The target was a CopG family transcriptional regulator from Novosphingobium. Its binding site was almost entirely helical, with aliphatic and aromatic side chains lying among polar and charged ones.

Target sequence: MTNKVRYQLFLPEPLSARLLEEANRPGVTKSDILVQALTVWLDRRGRKELDDRFGRRLDRIAELLDRLLRDSHIELETLALFIRYELAINPPLAENDAAGRAAGSLRFEAFLSQVARQVGQGKRTLDQDGGR

Starting binder, a helical miniprotein of 71 residues: DELEAQVRFLEDNAAGGDARSRRLAARLRESYDRMAAQGGATPEDIREFFAIAFALMRSVKQSRIDRTLND

This is the structural model for those sequences.
């Protein structure tokens, strides 16, 4: 059970008159109106703070997406350049060349392994902190 | 030279990244410089260069995602 605390306050005369009119209805007190108004005001303030935090996170996500779009352009340019070099190095396969397709698959697997090794070689040589 | 221009783009893209991305960018530059000093490139040199380039692009993208999720 929550006990009530007494407060005294001064209201501008026009606002006091409006409050009195609203409290003139059966079952409605000045205290009831004021408690409801303060509750709404406090709840709205808390909601605004949550909305501001959510908006900042959305702004950060939008910034990331913009940077990823730029990354995508660079990735496409790099891929095109790689394909150009591979087309110059490798002659086209003859029709129905199953051995050539198998060799191509093996070379692809080897290339993926090279990429994985480069990722590993980019790691720090000594892990001093579990989070670094 | 198109290959050197691509190195510059990838280096610039990695400049704000983590230590792994910066190390991969340095390795990419070294790979290019080696091919340039030889006056040519073997198929193996080219594949090594692009293996580093793809690893770098993967590392930069992962670093950006991790920073966003952890902030």
């Amino acid at each position: 059970m929550t006990n009530k605390v007494r407060y005294q306050l001064f209201l501008p005369e026009p606002l006091s008159a409006r409050l009195l009119e609203e409290a003139n209805r059966p079952g409605v007190t000045k205290s009831d109106i004021l408690v409801q108004a303060l509750t709404v005001w406090l709840d709205r303030r808390g909601r605004k703070e949550l909305d501001d935090r959510f908006g900042r996170r959305l702004d950060r996500i939008a910034e990331l997406l913009d940077r990823l779009l730029r990354d995508s352009h660079i990735e496409l340019e790099t891929l095109a350049l790689f394909i150009r070099y591979e087309l110059a190095i490798n002659p086209p396969l003859a029709e129905n060349d199953a051995a050539g397709r198998a060799a191509g698959s093996l070379r692809f697997e080897a290339f993926l392994s090279q990429v994985a090794r480069q990722v590993g070689q980019g790691k720090r040589t000594l892990d001093q902190d579990g989070g670094r | 030279d198109e290959l050197e221009a691509q190195v510059r783009f990838l280096e610039d893209n990695a400049a704000g990244g983590d230590a792994r991305s910066r190390r991969l960018a340095a390795r990419l530059r070294e790979s290019y410089d080696r091919m340039a000093a030889q006056g040519g490139a073997t198929p193996e040199d080219i594949r090594e260069f692009f293996a580093i380039a793809f690893a770098l692009m993967r590392s930069v993208k992962q670093s950006r995602i991790d920073r966003t999720l952890n902030d």

All structures and changes in binding came from computational prediction, and none was measured experimentally. Each variant was made from the best design so far, the incumbent, and compared with it. Residues belong to the binder unless identified as the target's.

## Variant 1

E2->F and F9->N in helix 1, with F50->W in helix 3, weakened predicted binding. Neither this variant nor the starting design could be placed reliably on the target, so contacts offered no explanation.

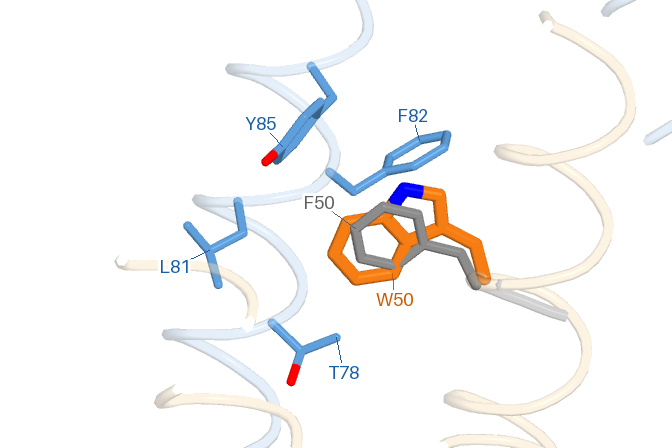
F50->W near target T78, L81, F82 and Y85, with the old binder overlaid on the new pose (old side chain gray, new orange, target residues blue). The close-ups each come from a single predicted structure, whose polar contacts are dashed; some don't hold up in repeat predictions, and the text doesn't count them.

## Variant 2

With A55->S and R58->M in helix 3, predicted affinity fell. The pair added a hydroxyl and removed a positive charge, but the binding mode remained uncertain.

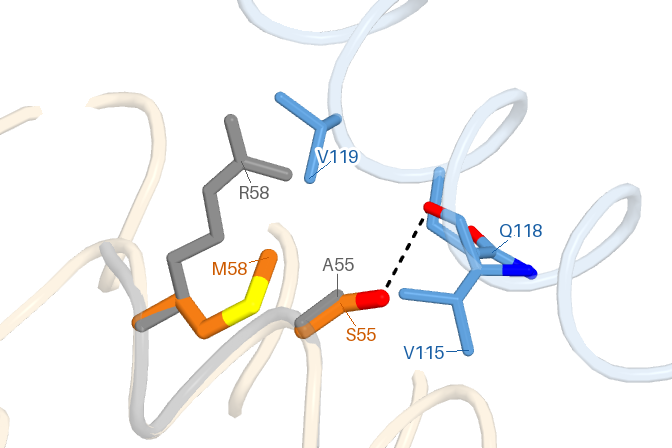
A55->S and R58->M beside target V115, Q118 and V119.

## Variant 3

L3->F, R23->E and F50->A, one in each helix, gave weaker predicted binding. There was still no dependable pose to interpret, and the starting design remained the incumbent.

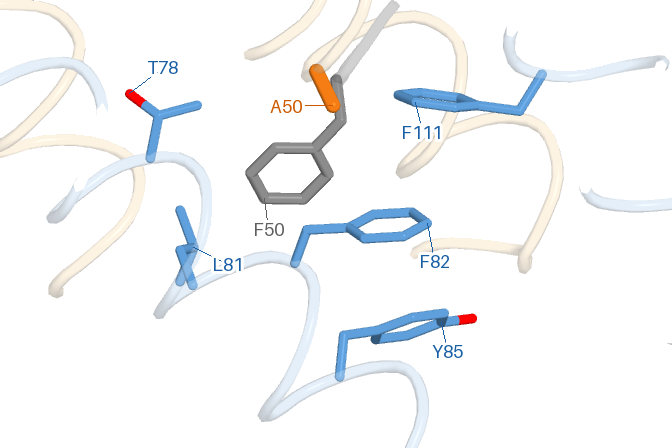
F50->A with target T78, L81, F82, Y85 and F111.

## Variant 4

M57->I in helix 3 raised predicted affinity. The binder now had a well-defined pose, with I57 resting against target E75 and T78. Isoleucine is branched and less flexible than methionine, which may have suited a close fit to the target helix. This variant became the incumbent.

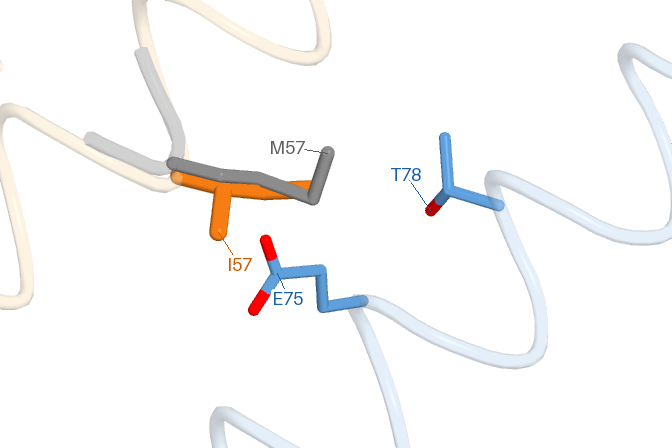
M57->I beside target E75 and T78.

## Variant 5

Predicted binding was stronger after R20->G and R23->Y in helix 2, and both were kept. Each arginine had hydrogen-bonded to the backbone of target G122, and R20 had also lain against target K123. G20 only grazed the surface, while Y23 settled onto target Q121 and T125.

D18, A19 and A51 gained contacts with target L126, D129 and F111 respectively, and R27 lost its packing against target Q121. Removing two long cations near a target lysine may have let the binder seat better, though neither mutation was tested alone.

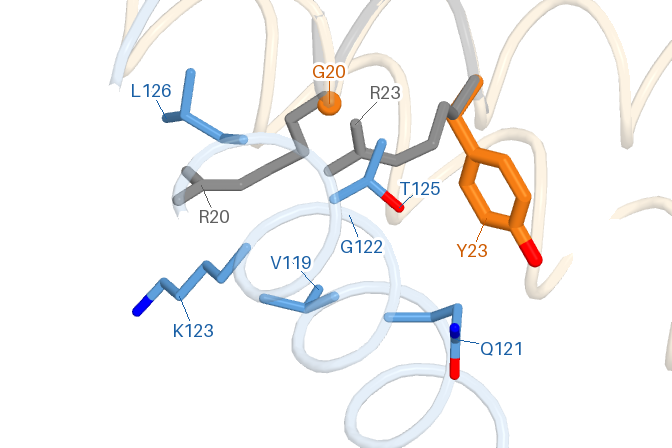
R23->Y and R20->G near target Q121, G122, K123, T125 and L126.

## Variant 6

R27->E in helix 2, E48->A and R58->N in helix 3, and D71->N at the C-terminus increased predicted affinity. The contacts did not show why. Position 27 lost a faint touch on target Q118, position 48 still brushed target Q114, N58 made less contact with target V119 than arginine had, and position 71 stayed off the interface. All four mutations were carried forward.

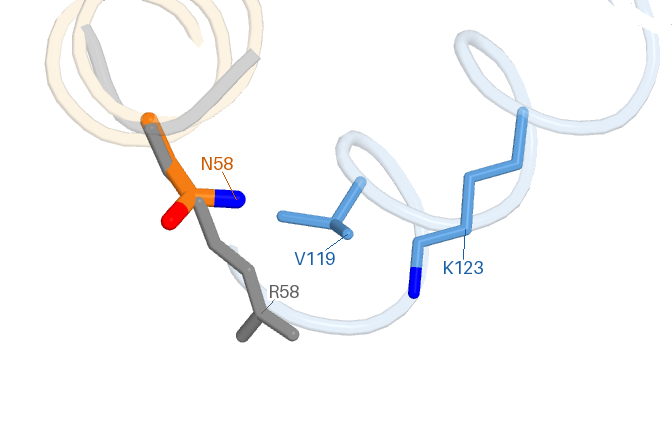
R58->N near target V119 and K123.

## Variant 7

Q6->F in helix 1, with F54->L and V60->A in helix 3, made predicted binding much weaker and left no reliable pose. Q6 had hydrogen-bonded to target T78, F54 had nestled among target T78, L79, F82 and F111, and V60 had scarcely reached target D71. Losing the hydrogen bond or underfilling the hydrophobic patch could each have contributed.

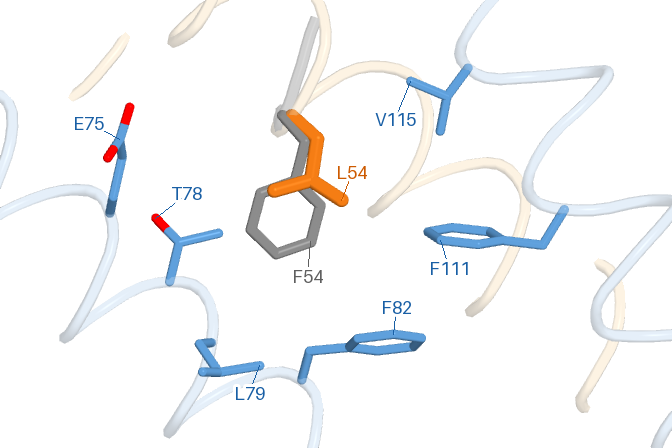
F54->L among target T78, L79, F82 and F111.

## Variant 8

Predicted affinity fell with Q6->L in helix 1 and D45->E in helix 3. Leucine could not reproduce glutamine's hydrogen bond to target T78 and only skimmed target T78 and L81. Position 45 had no lasting contact in either form, making Q6->L the likelier cause. Farther away, N13 lost its hold on target D71 and I74, and R22 its salt bridge to target D129.

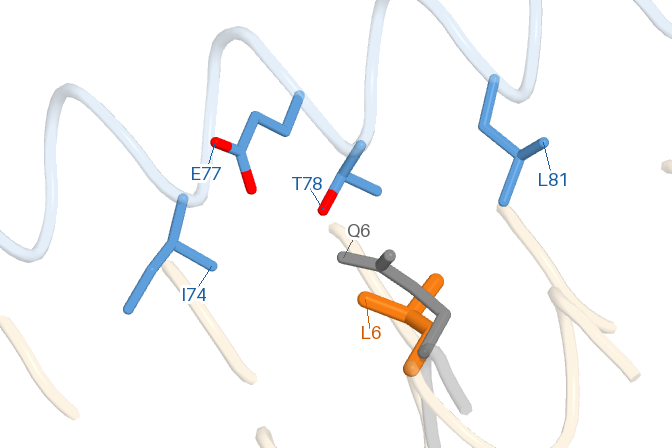
Q6->L with target I74, E77, T78 and L81.

## Variant 9

L10->Q in helix 1, G17->E in the following loop, and R47->H and I52->Q in helix 3 sharply lowered predicted affinity. The binder's placement became uncertain. R47 had formed a salt bridge with target E86, although it also lay near the like charge of target R107, and I52 had leaned on target Q118. L10 and G17 had made only glancing contacts. A shorter, mostly neutral histidine and two polar replacements for hydrophobic residues were all plausible causes.

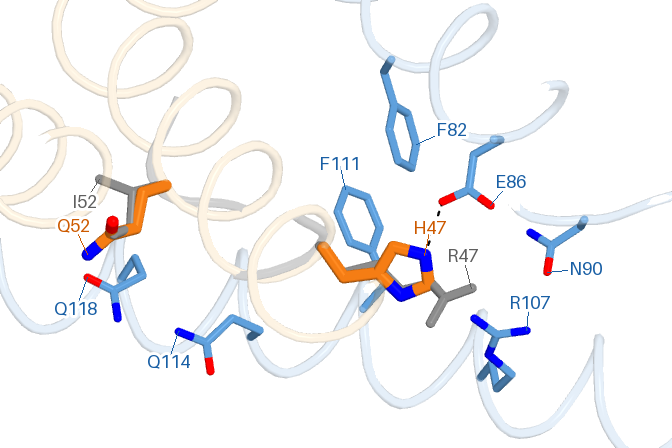
R47->H and I52->Q near target F82, E86, R107 and Q118.

## Variant 10

Together, I46->F, F50->M, F54->L and I57->R in helix 3 gave far weaker predicted binding, without a trustworthy pose. The original residues formed a hydrophobic stripe: I46 met target Y85 and I89, the two phenylalanines shared target T78 and F82, and I57 met target E75 and T78. Reshaping the whole stripe and adding a charge probably spoiled its fit.

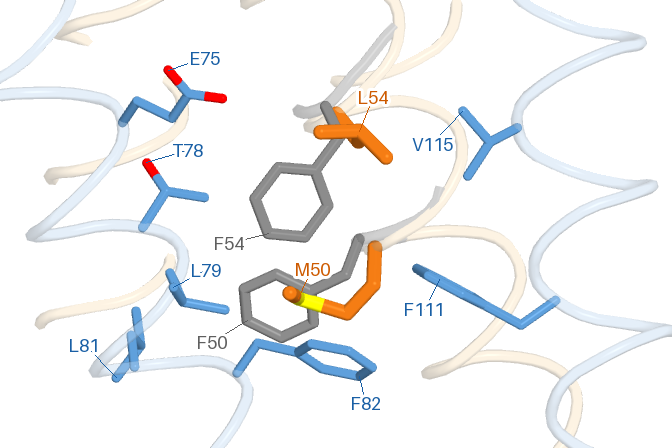
F50->M and F54->L, overlaid on the incumbent's pose, with target T78, L79, L81, F82 and F111.

## Variant 11

When Q6->L in helix 1 was combined with R47->N and K61->N in helix 3, predicted affinity fell steeply. N47 made only light contacts in place of the salt bridge to target E86. At position 61, a salt bridge to target E75 became a hydrogen bond, and packing against target L68 disappeared.

The losses at Q6, N13 and R22 seen in variant 8 recurred, while F9 gained contact with target I74. The larger drop here suggested that at least one of the two long, positive side chains mattered.

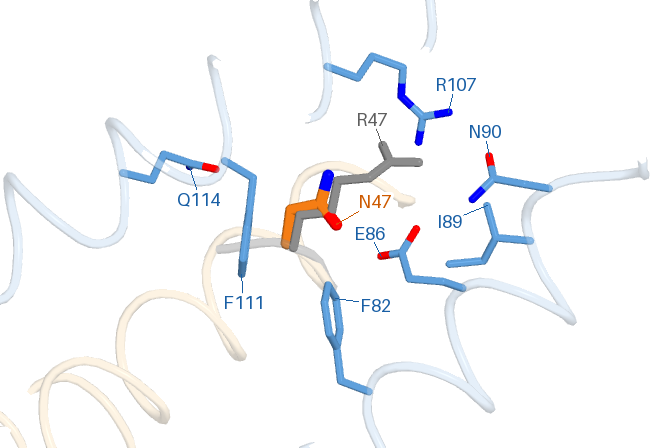
R47->N with target F82, E86, R107, F111 and Q114.

## Variant 12

V60->I in helix 3 weakened predicted binding. Both side chains barely reached target D71, so local contacts did not explain the result. As in variant 11, F9 gained contact with target I74, while N13 parted from target D71 and I74, and R22 from target D129, perhaps reflecting a small shift of the whole binder.

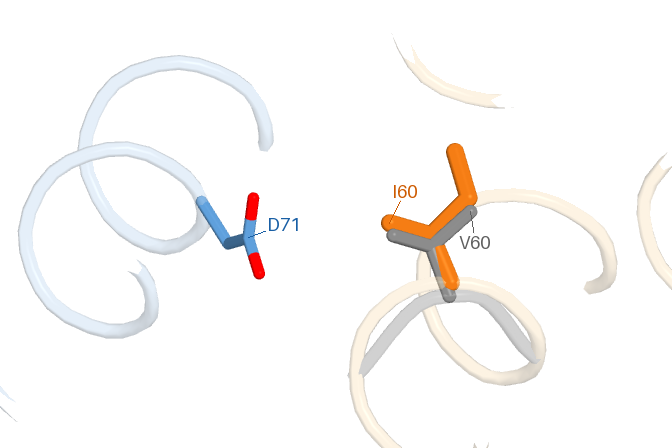
V60->I beside target D71.

## Variant 13

Predicted binding was much weaker with L10->V in helix 1 and F54->Y, R64->H and I65->F in helix 3, and no clear pose emerged. L10 had been peripheral, but R64 had formed a salt bridge with target D71, and I65 had rested on target L68. Tyrosine also added a hydroxyl where F54 had faced target L79, F82 and F111. Burying that group could have been costly, but its effect was not isolated.

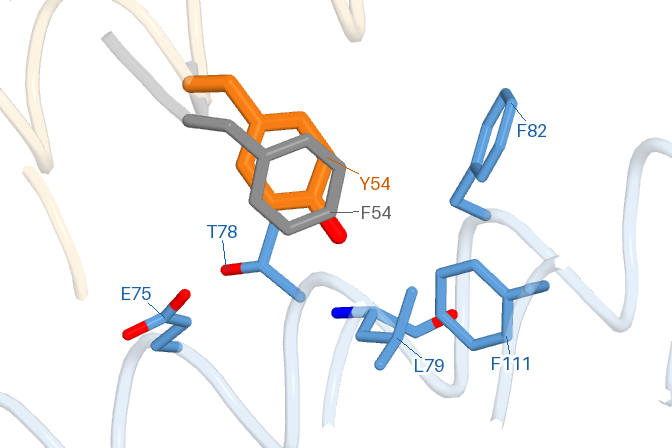
F54->Y among target E75, T78, L79, F82 and F111.

## Variant 14

Y23->S and L24->N in helix 2 caused a large fall in predicted affinity. Tyrosine had covered target Q121 and T125, whereas serine made no stable contact. Leucine had packed against target Q118 and G122, whereas asparagine merely grazed the former. A19 and R22 also lost target D129, suggesting that the larger, more hydrophobic pair had helped hold helix 2 in place.

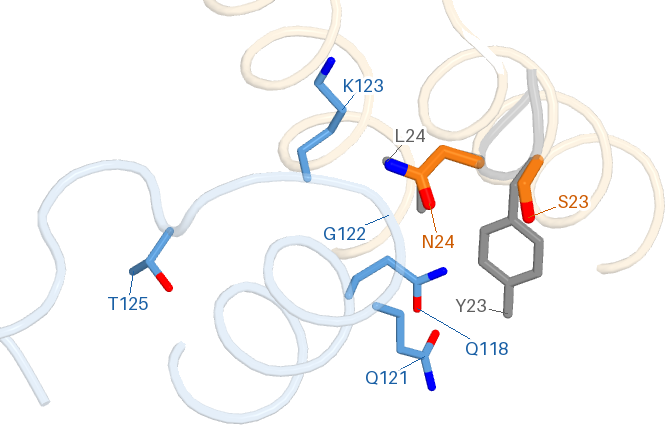
L24->N and Y23->S near target Q118, Q121, G122 and T125.

## Variant 15

F9->L in helix 1, with P43->G and R67->Q in helix 3, strengthened predicted binding. L9 packed against target I74, where the incumbent's phenylalanine had made no steady contact. G43 touched target I89 less than proline had, and position 67 remained away from the interface. R47 gained packing against target F82 and R107, while F50 lost target Y85. A better fit of leucine was one possible reason, though the three effects could not be separated. This variant became the incumbent.

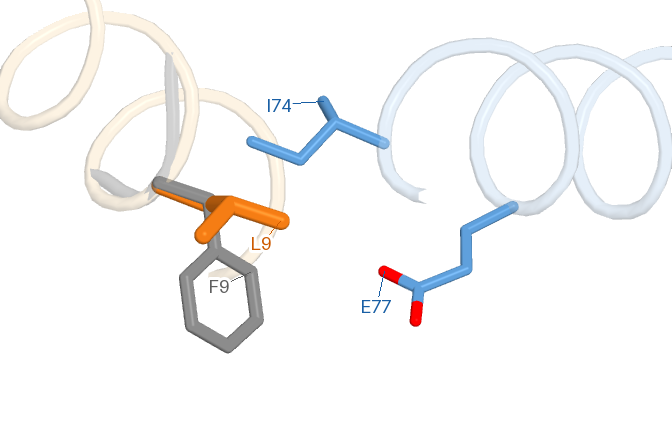
F9->L beside target I74 and E77.

## Variant 16

With L24->N in helix 2 and I52->T and R64->Y in helix 3, predicted affinity dropped greatly and the pose became unreliable. L24 and I52 had both pressed against target Q118. R64 had lain along target R67 and L68 and paired with target D71, a salt bridge that tyrosine could not form. L24->N had also featured in variant 14's large loss, but was never tried alone.

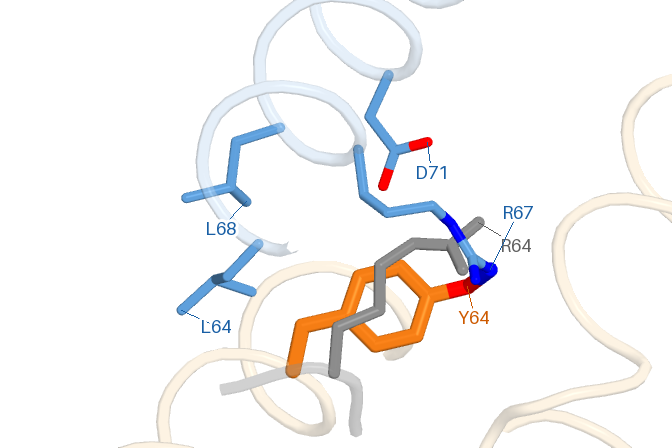
R64->Y near target L64, R67, L68 and D71.

## The resulting design

Variant 15 was the best overall, with far stronger predicted binding than the start and a confidently modelled interface. It carried F9->L, R20->G, R23->Y, R27->E, P43->G, E48->A, M57->I, R58->N, R67->Q and D71->N.

Final sequence: DELEAQVRLLEDNAAGGDAGSRYLAAELRESYDRMAAQGGATGEDIRAFFAIAFALINSVKQSRIDQTLNN

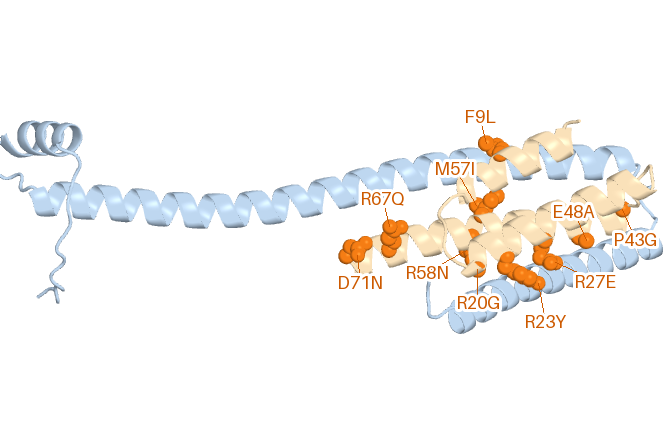
The final complex, with the target pale blue, the binder pale orange and side chains that differ from the start as orange spheres.

## What the predictions favored

The predictions favored a hydrophobic stripe on helix 3, with aromatic F50 and F54 over the target patch of T78, L79, L81, F82 and F111, flanked by I46 and I57. Isoleucine at 57 was the only gain traced to a single mutation. Small A51 and A55 lay close against the target, while I52 and helix 2's bulky Y23 and L24 covered the target surface from Q118 to T125. On helix 1, aliphatic L9 met target I74.

Around this core, the favored design used amides for hydrogen bonds, with Q6 reaching target T78 and N13 reaching target R70 and D71. E2, R22, K61 and R64 formed salt bridges with target R84, D129, E75 and D71 respectively, and the long R47 packed against target F82 and R107.

The predictions disfavored replacing F50, F54 or Q6, putting small or polar residues at 23, 24 and 52, and removing the positive side chains at 47, 61 and 64, although all of this evidence came from combined mutations. Enlarging V60 to isoleucine was unfavorable on its own.